# Designing a minibinder against a CHAD domain

The starting design is an 83-residue minibinder that lays strands and loops across the helices of a CHAD domain-containing protein from Thermoleophilia. All structures and outcomes here are computed, with no affinity measurements behind them.

Target sequence: MRGITPKSSFRDAAGRTILTRWREMMSHRDGTLAGDDIEDLHDMRVASRRLRAAMDAFAGAFPERSFARNLKVVKRVTDTLGAARDLDVAVDHLRELLPTLDEADRPGVEGLIARYRAEREGETAHIARLFDRLERDRFGDAFETWIAEHTGVTAKKLNPGPA

Starting design: HEKVTVNVPFPKNAIGKLPEGEVTIDGVTYQALFILADDDDDDDDDDVALGDIVYFDDEEDDYVILEADATKNDDGTYTFTVN

Folding the sequences together gives this model.
Amino acid sequence: MRGITPKSSFRDAAGRTILTRWREMMSHRDGTLAGDDIEDLHDMRVASRRLRAAMDAFAGAFPERSFARNLKVVKRVTDTLGAARDLDVAVDHLRELLPTLDEADRPGVEGLIARYRAEREGETAHIARLFDRLERDRFGDAFETWIAEHTGVTAKKLNPGPA
Amino acid sequence: HEKVTVNVPFPKNAIGKLPEGEVTIDGVTYQALFILADDDDDDDDDDVALGDIVYFDDEEDDYVILEADATKNDDGTYTFTVN
Repeated sequence: MRGITPKSSFRDAAGRTILTRWREMMSHRDGTLAGDDIEDLHDMRVASRRLRAAMDAFAGAFPERSFARNLKVVKRVTDTLGAARDLDVAVDHLRELLPTLDEADRPGVEGLIARYRAEREGETAHIARLFDRLERDRFGDAFETWIAEHTGVTAKKLNPGPA
Repeated sequence: HEKVTVNVPFPKNAIGKLPEGEVTIDGVTYQALFILADDDDDDDDDDVALGDIVYFDDEEDDYVILEADATKNDDGTYTFTVN
């Protein structure tokens, strides 16, 4: 039978989960910006959605205004990553369509693919500008400090050294 | 690691809520928290969503967070499957 859970254990779970998901998302940043492995963008977007879900689930651990401000930044990351992913999906769909078309219709679809691929390169620049802005604003440091202030959980607690 | 499957009785408006339940890991039963992400992709069926299972491990003296896929069942519950 479950007893009353202390409020500090709720905040510990909140801080642990949110900080873990934040660091996981950021672990894909350099790979996403480099573009050497397309799985980095996919993994970063998945991690950002897990982070957002964790924040929503543990919203009660944080003051309402600062929570809303930080969640807005996380949502902007998800949206920016998603815009790039949506173009990759659209190009894949058009490429699958090409062999089913009459020859007279192919140049128009190939032109659309070329336009989407050009737009996709612009989305990579968009992602880079977003993270340049977050770096200039020291958002990462502020976000981890905000977690520690309201939950007591720090990066040191996530990765304790050997005894 | 081995697959862990848990049926979680999520109410229909469970997104952003933190249901509790039991999970059994290697023969040990824990009280766990379940997180369900909104899956707003254009797959409009009851698809695989993102999930987390959070529990306190007495041996580690710490919380463990397991990544899961969440699949909606016909009765409105979710099955969490750990990868």

Binder L18, L33 and I35 cover a hydrophobic patch formed by target F10, A53, A54, A57 and F58. Binder strands 4 and 5 run past target R16, R21 and R50, while an aspartate-rich loop reaches target R49. Every change is made in the binder, starting from the running best.

## The hydrophobic patch and its surroundings

The first trial is K17Q/L18Y/Y63R/I65M. K17 grazes target A57, and L18 rests on target F10, A57 and F58. Y63 hydrogen-bonds to the backbone of target S9 and lies against D12 and A13, while I65 covers target R16, T17 and T20. Is this a gain or a loss for binding?

Seemingly a large loss, as modelled. R63 adds a salt bridge to target D12, and M65 trades target R16 for R21. But Q17 has no steady partner, Y18 misses target F58, and binder I35 leaves target A54. Poorer coverage of the patch may outweigh the new charge pair.

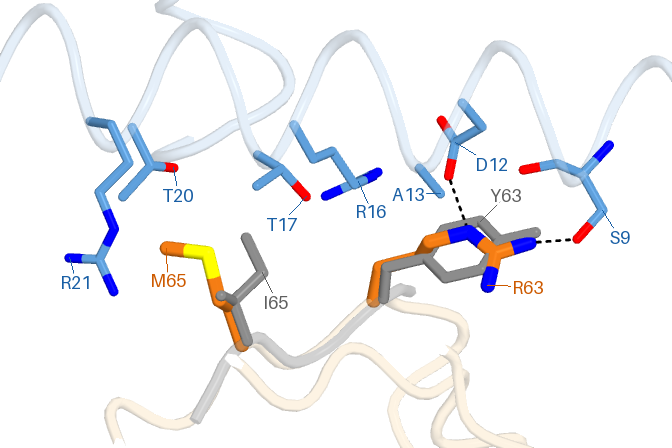
Y63R and I65M near target S9, D12, A13, R16, T17, T20 and R21, with old side chains gray, new ones orange and target residues blue. Only one of the repeated predictions is pictured each time, with dashes for its possible hydrogen bonds; the text goes by what most predictions agree on, which may be fewer bonds.

Next comes E20N/L33T/D41E/D62E. E20 has no steady contact, L33 touches target F58, and D41 and D62 form salt bridges with target R49 and R16, respectively. Would these changes disrupt binding?

Yes, predicted binding weakens. None of the new residues holds a contact. Threonine may be too short to reach target F58, and keeping a negative charge does not guarantee keeping a salt bridge.

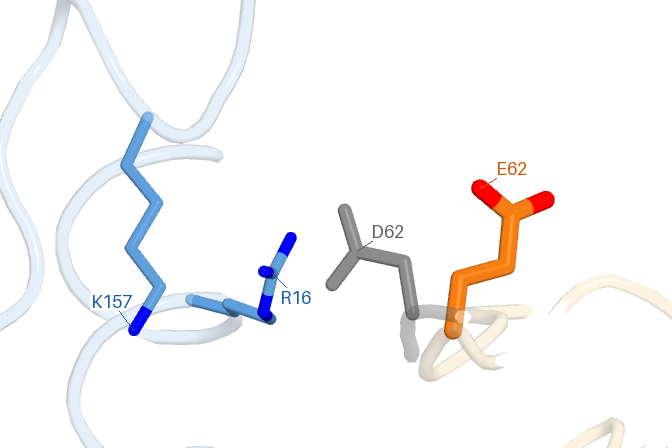
D62E with target R16 and K157.

In L18M/E20A/D62P/E67I, L18 comes from the patch, E20 lacks a partner, and D62 pairs with target R16. E67 lies against target R21 and R50, forming a salt bridge with R21. What is the likely effect?

Likely a large loss in predicted binding. The variant has no reliable placement, so its contacts cannot be read. Removing acids that face arginines is a plausible cause.

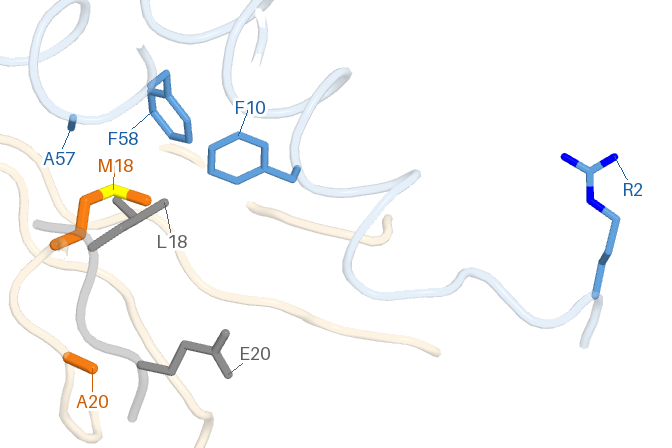
L18M and E20A with target R2, F10, A57 and F58.

L18S/L36K/L50N/E67V also replaces L18 on the patch and E67 beside target R21. L36 skims target A53, and L50 sits on target V46 and R50. Does binding gain or lose?

It appears to lose heavily in the prediction, which settles on no dependable pose. Making these leucines polar probably removes useful hydrophobic surface, although the missing acid could also matter.

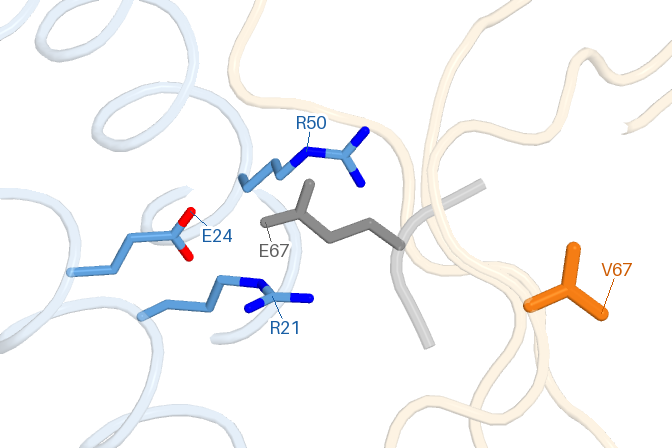
E67V, overlaid on the earlier pose, with target R21, E24 and R50.

## Strands 4 and 5

In V54I/E67D, V54 only brushes target A13 and T17. E67 pairs with target R21 but also lies near the like charge of target E24. Would this pair of changes disrupt binding?

No, it enhances predicted binding, and V54I/E67D is carried forward in the new running best. The pose shifts and I54 reaches target F58. D67 keeps the salt bridge and still neighbors target E24. Fuller coverage of the patch may explain the gain, though neither change is tested alone.

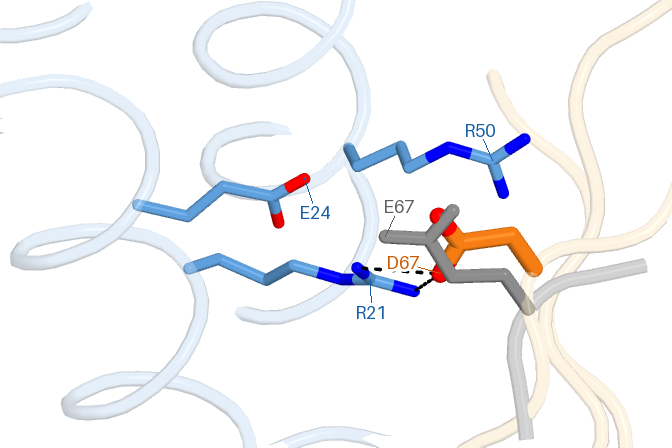
E67D with target R21, E24 and R50.

A37P/F56M/D58P alters residues at the margins. A37 lightly touches target R49 and A53, F56 grazes target P6 and S8, and D58 has no steady partner. What is the likely effect?

Likely a loss in computed binding. The new residues make no lasting contacts, the pose moves, and binder I35 loses target F58, although binder L18 gains target A57. Proline lacks a backbone amide hydrogen, so P37 may distort the strand carrying I35.

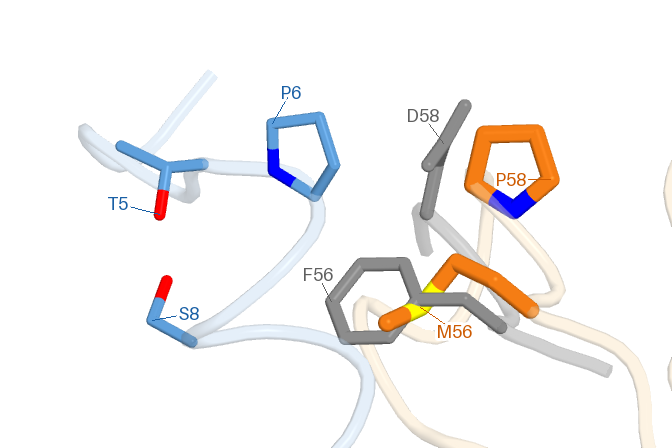
F56M and D58P with target T5, P6 and S8.

D52I/D62S replaces D52, which bridges target R21 and R50, and D62, which pairs with target R16. Is that a gain or a loss?

Seemingly a loss in the model. I52 merely rests on target R50, S62 has no partner, and binder I65 leaves target T20. Binder D67 and D69 form new salt bridges to target R50, but these apparently cannot replace an acid placed between the arginines.

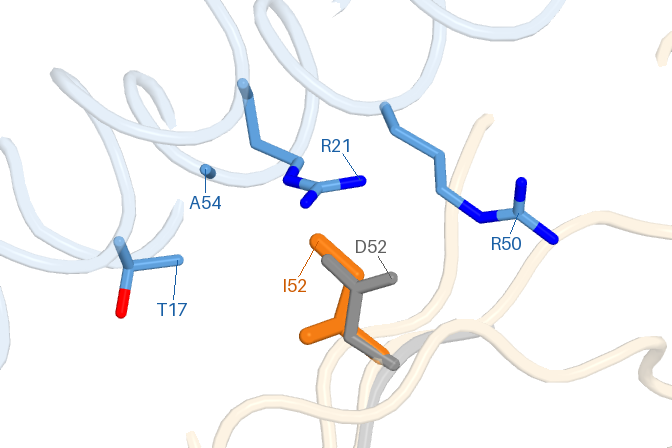
D52I with target T17, R21, R50 and A54.

In D39P/D44K/Y63W, D39 now only grazes target R49, and D44 has no steady contact. Y63 lies across target S8, D12, A13 and R16 and hydrogen-bonds to the backbone of S9. Would these changes disrupt binding?

No, binding is predicted to improve, and all three join the running best. W63 hydrogen-bonds to target D12 and, through backbone, to R16. Its broad ring suits a surface that includes small A13. P39 still grazes target R49, while K44 touches target H93 and pairs with E96. Binder D40 and D43 gain salt bridges to target R49 and R85, so the loop may share the credit.

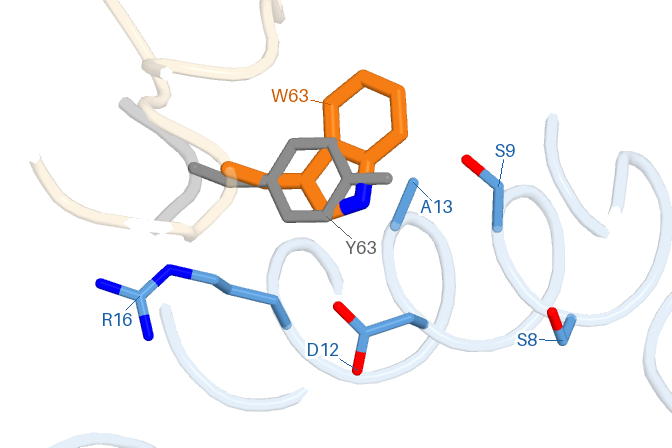
Y63W with target S8, S9, D12, A13 and R16.

## Strand 3, the acidic loop and their neighbors

I35R/L50W/F56L replaces I35, which covers target A53, A54, A57 and F58, and L50, which lies on target V46, R49 and R50. F56 skims target I4. What is the likely effect?

Likely a large loss in predicted binding, with no trustworthy pose. Arginine would bring charge onto a nonpolar patch beside other arginines, and tryptophan may be too bulky at position 50.

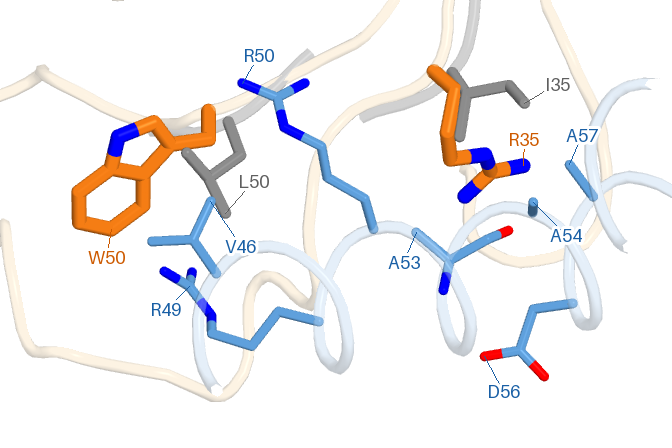
I35R and L50W, overlaid on the earlier pose, with target V46, R49, R50, A53, A54, D56 and A57.

In L33R/D43N, L33 contacts target F58 and D43 pairs with target R85. Does binding gain or lose?

It seems to lose, by the prediction. Both contacts disappear. Arginine, like threonine earlier, is probably a poor partner for the aromatic patch, and neutral asparagine cannot form a salt bridge.

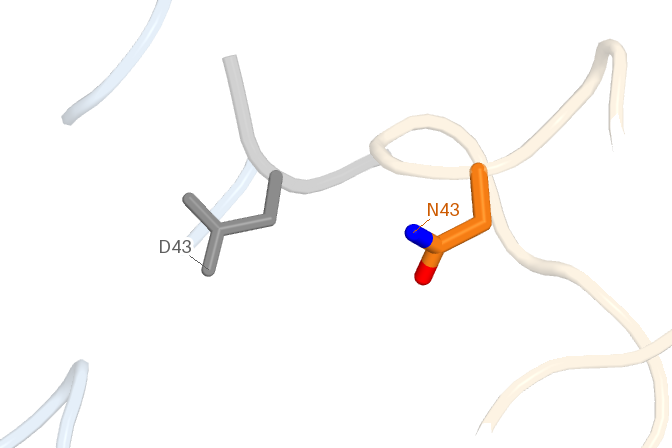
D43N, with the old binder overlaid on the new pose and no target residue near enough to draw.

D38Y/D43S/D52W replaces D38, which makes a backbone hydrogen bond to target R49. D43 pairs with target R85, and D52 with target R21 and R50. Would this disrupt binding?

Yes, predicted binding is severely disrupted, and the binder cannot be placed with confidence. Shedding acids along such a positive surface is a likely reason, and W52 may also crowd the arginines.

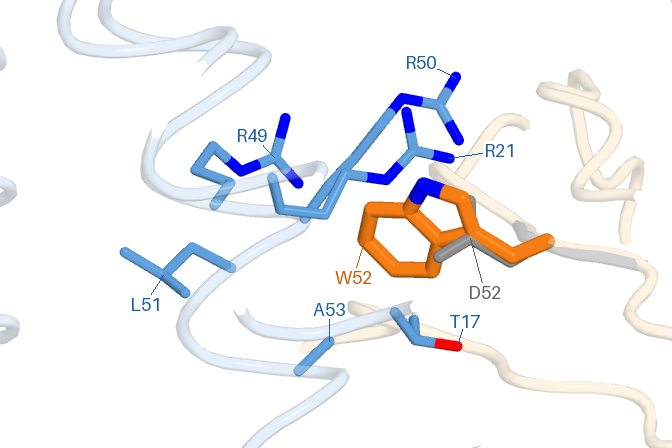
D52W, overlaid on the earlier pose, with target T17, R21, R49, R50, L51 and A53.

In A37T/D62Y, A37 lightly touches target R49 and A53. D62 pairs with target R16 but sits near the like charge of target D12. What is the likely effect?

Likely no real change in computed binding, so the running best stays. T37 presses more closely on target R49 and A53. Y62 lies against target R16, giving up both the salt bridge and the repulsion. The trades may cancel, which suggests that an acid at position 62 is not essential.

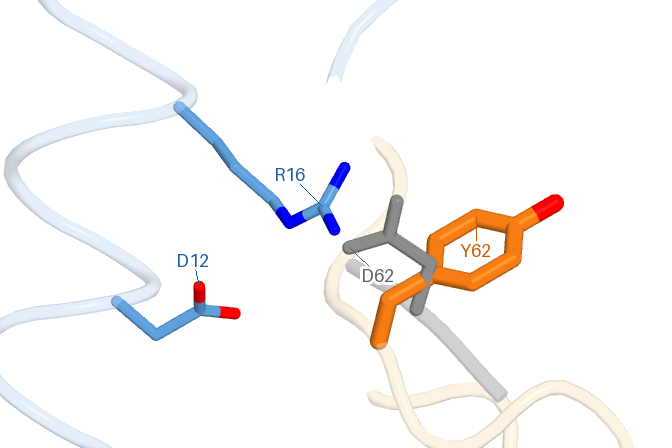
D62Y with target D12 and R16.

L33T/A37S/I65V/D67N involves L33 on target F58, A37 beside target R49 and A53, I65 on target R16, T17 and T20, and D67 paired with target R21. Is this a gain or a loss?

Seemingly a large loss in the model. T33 again misses target F58, S37 makes only glancing contacts, and V65 keeps just target T17. N67 offers target R21 a hydrogen bond in place of a salt bridge. These modest substitutions probably add up by weakening several regions together.

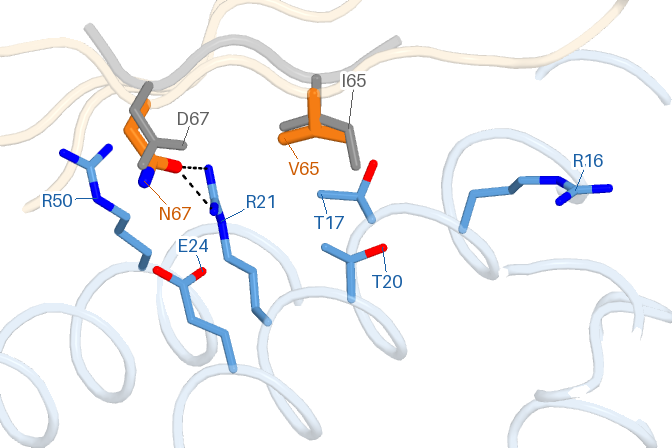
D67N and I65V with target R16, T17, T20, R21, E24 and R50.

In Q31P/D38P/D42G/D62E, Q31 has no steady partner and D38 makes a backbone hydrogen bond to target R49. D42 and D62 pair with target R45 and R16, but lie near target D86 and D12, respectively. Would these changes disrupt binding?

No, predicted binding is enhanced, and all four enter the running best. P31 makes no contact, and P38 preserves the backbone bond. G42 removes a charge beside target D86, while binder D43 switches from target R85 to R45. E62, unlike in its earlier trial, holds target R16, and it avoids D12. Binder I15 also reaches target D56. Reduced repulsion may contribute, although D43 itself now lies near target D86.

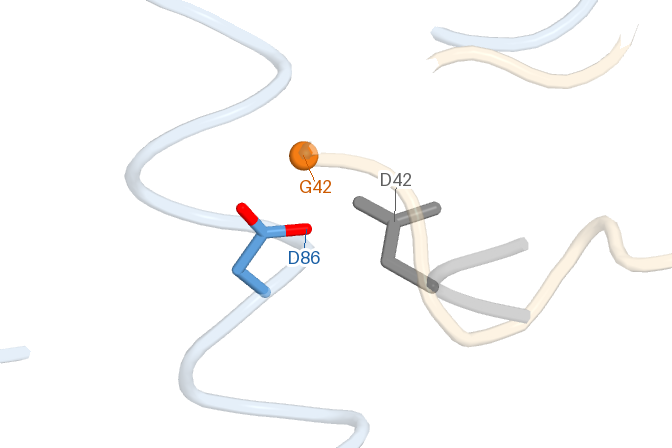
D42G with target D86, the old binder overlaid on the new pose.

In G16L/D46F/F56L, G16 grazes target D56 and A57, D46 brushes target H42, R45 and R49, and F56 has no steady contact. What is the likely effect?

Likely a loss in modelled binding. None of the new side chains finds a partner, and binder I15 loses target D56. Glycine may permit a loop shape that leucine disfavors.

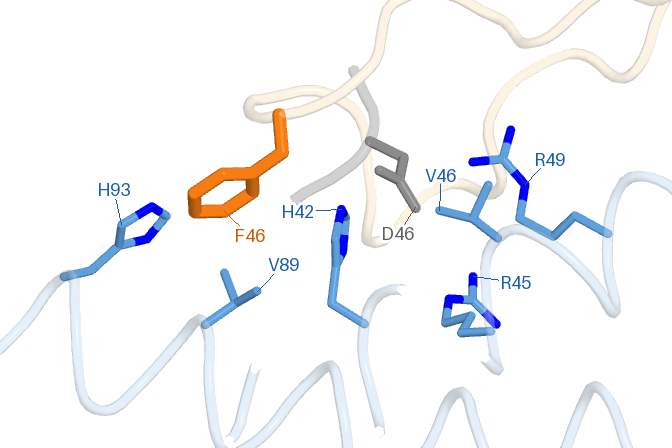
D46F with target H42, R45, V46, R49, V89 and H93.

## The whole interface

The best design overall combines V54I/E67D, D39P/D44K/Y63W and Q31P/D38P/D42G/D62E. It is predicted to bind far better than the start, with a confidently modelled interface.

Final design: HEKVTVNVPFPKNAIGKLPEGEVTIDGVTYPALFILAPPDDGDKDDDVALGDIIYFDDEEDEWVILDADATKNDDGTYTFTVN

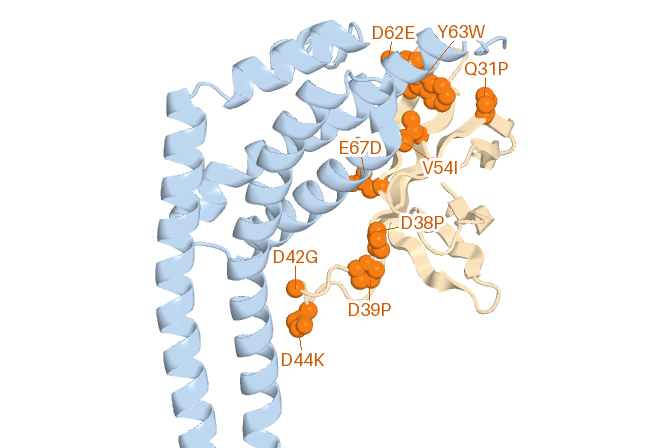
The final complex, with the target pale blue, the binder pale orange and side chains that differ from the start as orange spheres.

Because changes always came in groups, the role of each position remains an inference. The predictions favor aliphatic side chains at binder positions 18, 33, 35 and 54 over the patch around target F58. They also favor leucine at 50 against target V46 and R50, isoleucine at 65 along target R16, T17 and T20, and tryptophan at 63 over target D12 and A13.

Around that packing, they favor acids at binder 52 and 67 for target R21 and R50, and at 43 for a nearby arginine. Position 62 accepts an acid or tyrosine against target R16. Backbone hydrogen bonds from binder 37, 38, 51 and 68 hold target R49 and R50.

They disfavor polar or charged residues on the patch, removing the acids at 52 and 67, and bulky additions that find no partner. Acids appear most useful where they meet an arginine without also crowding a target acid.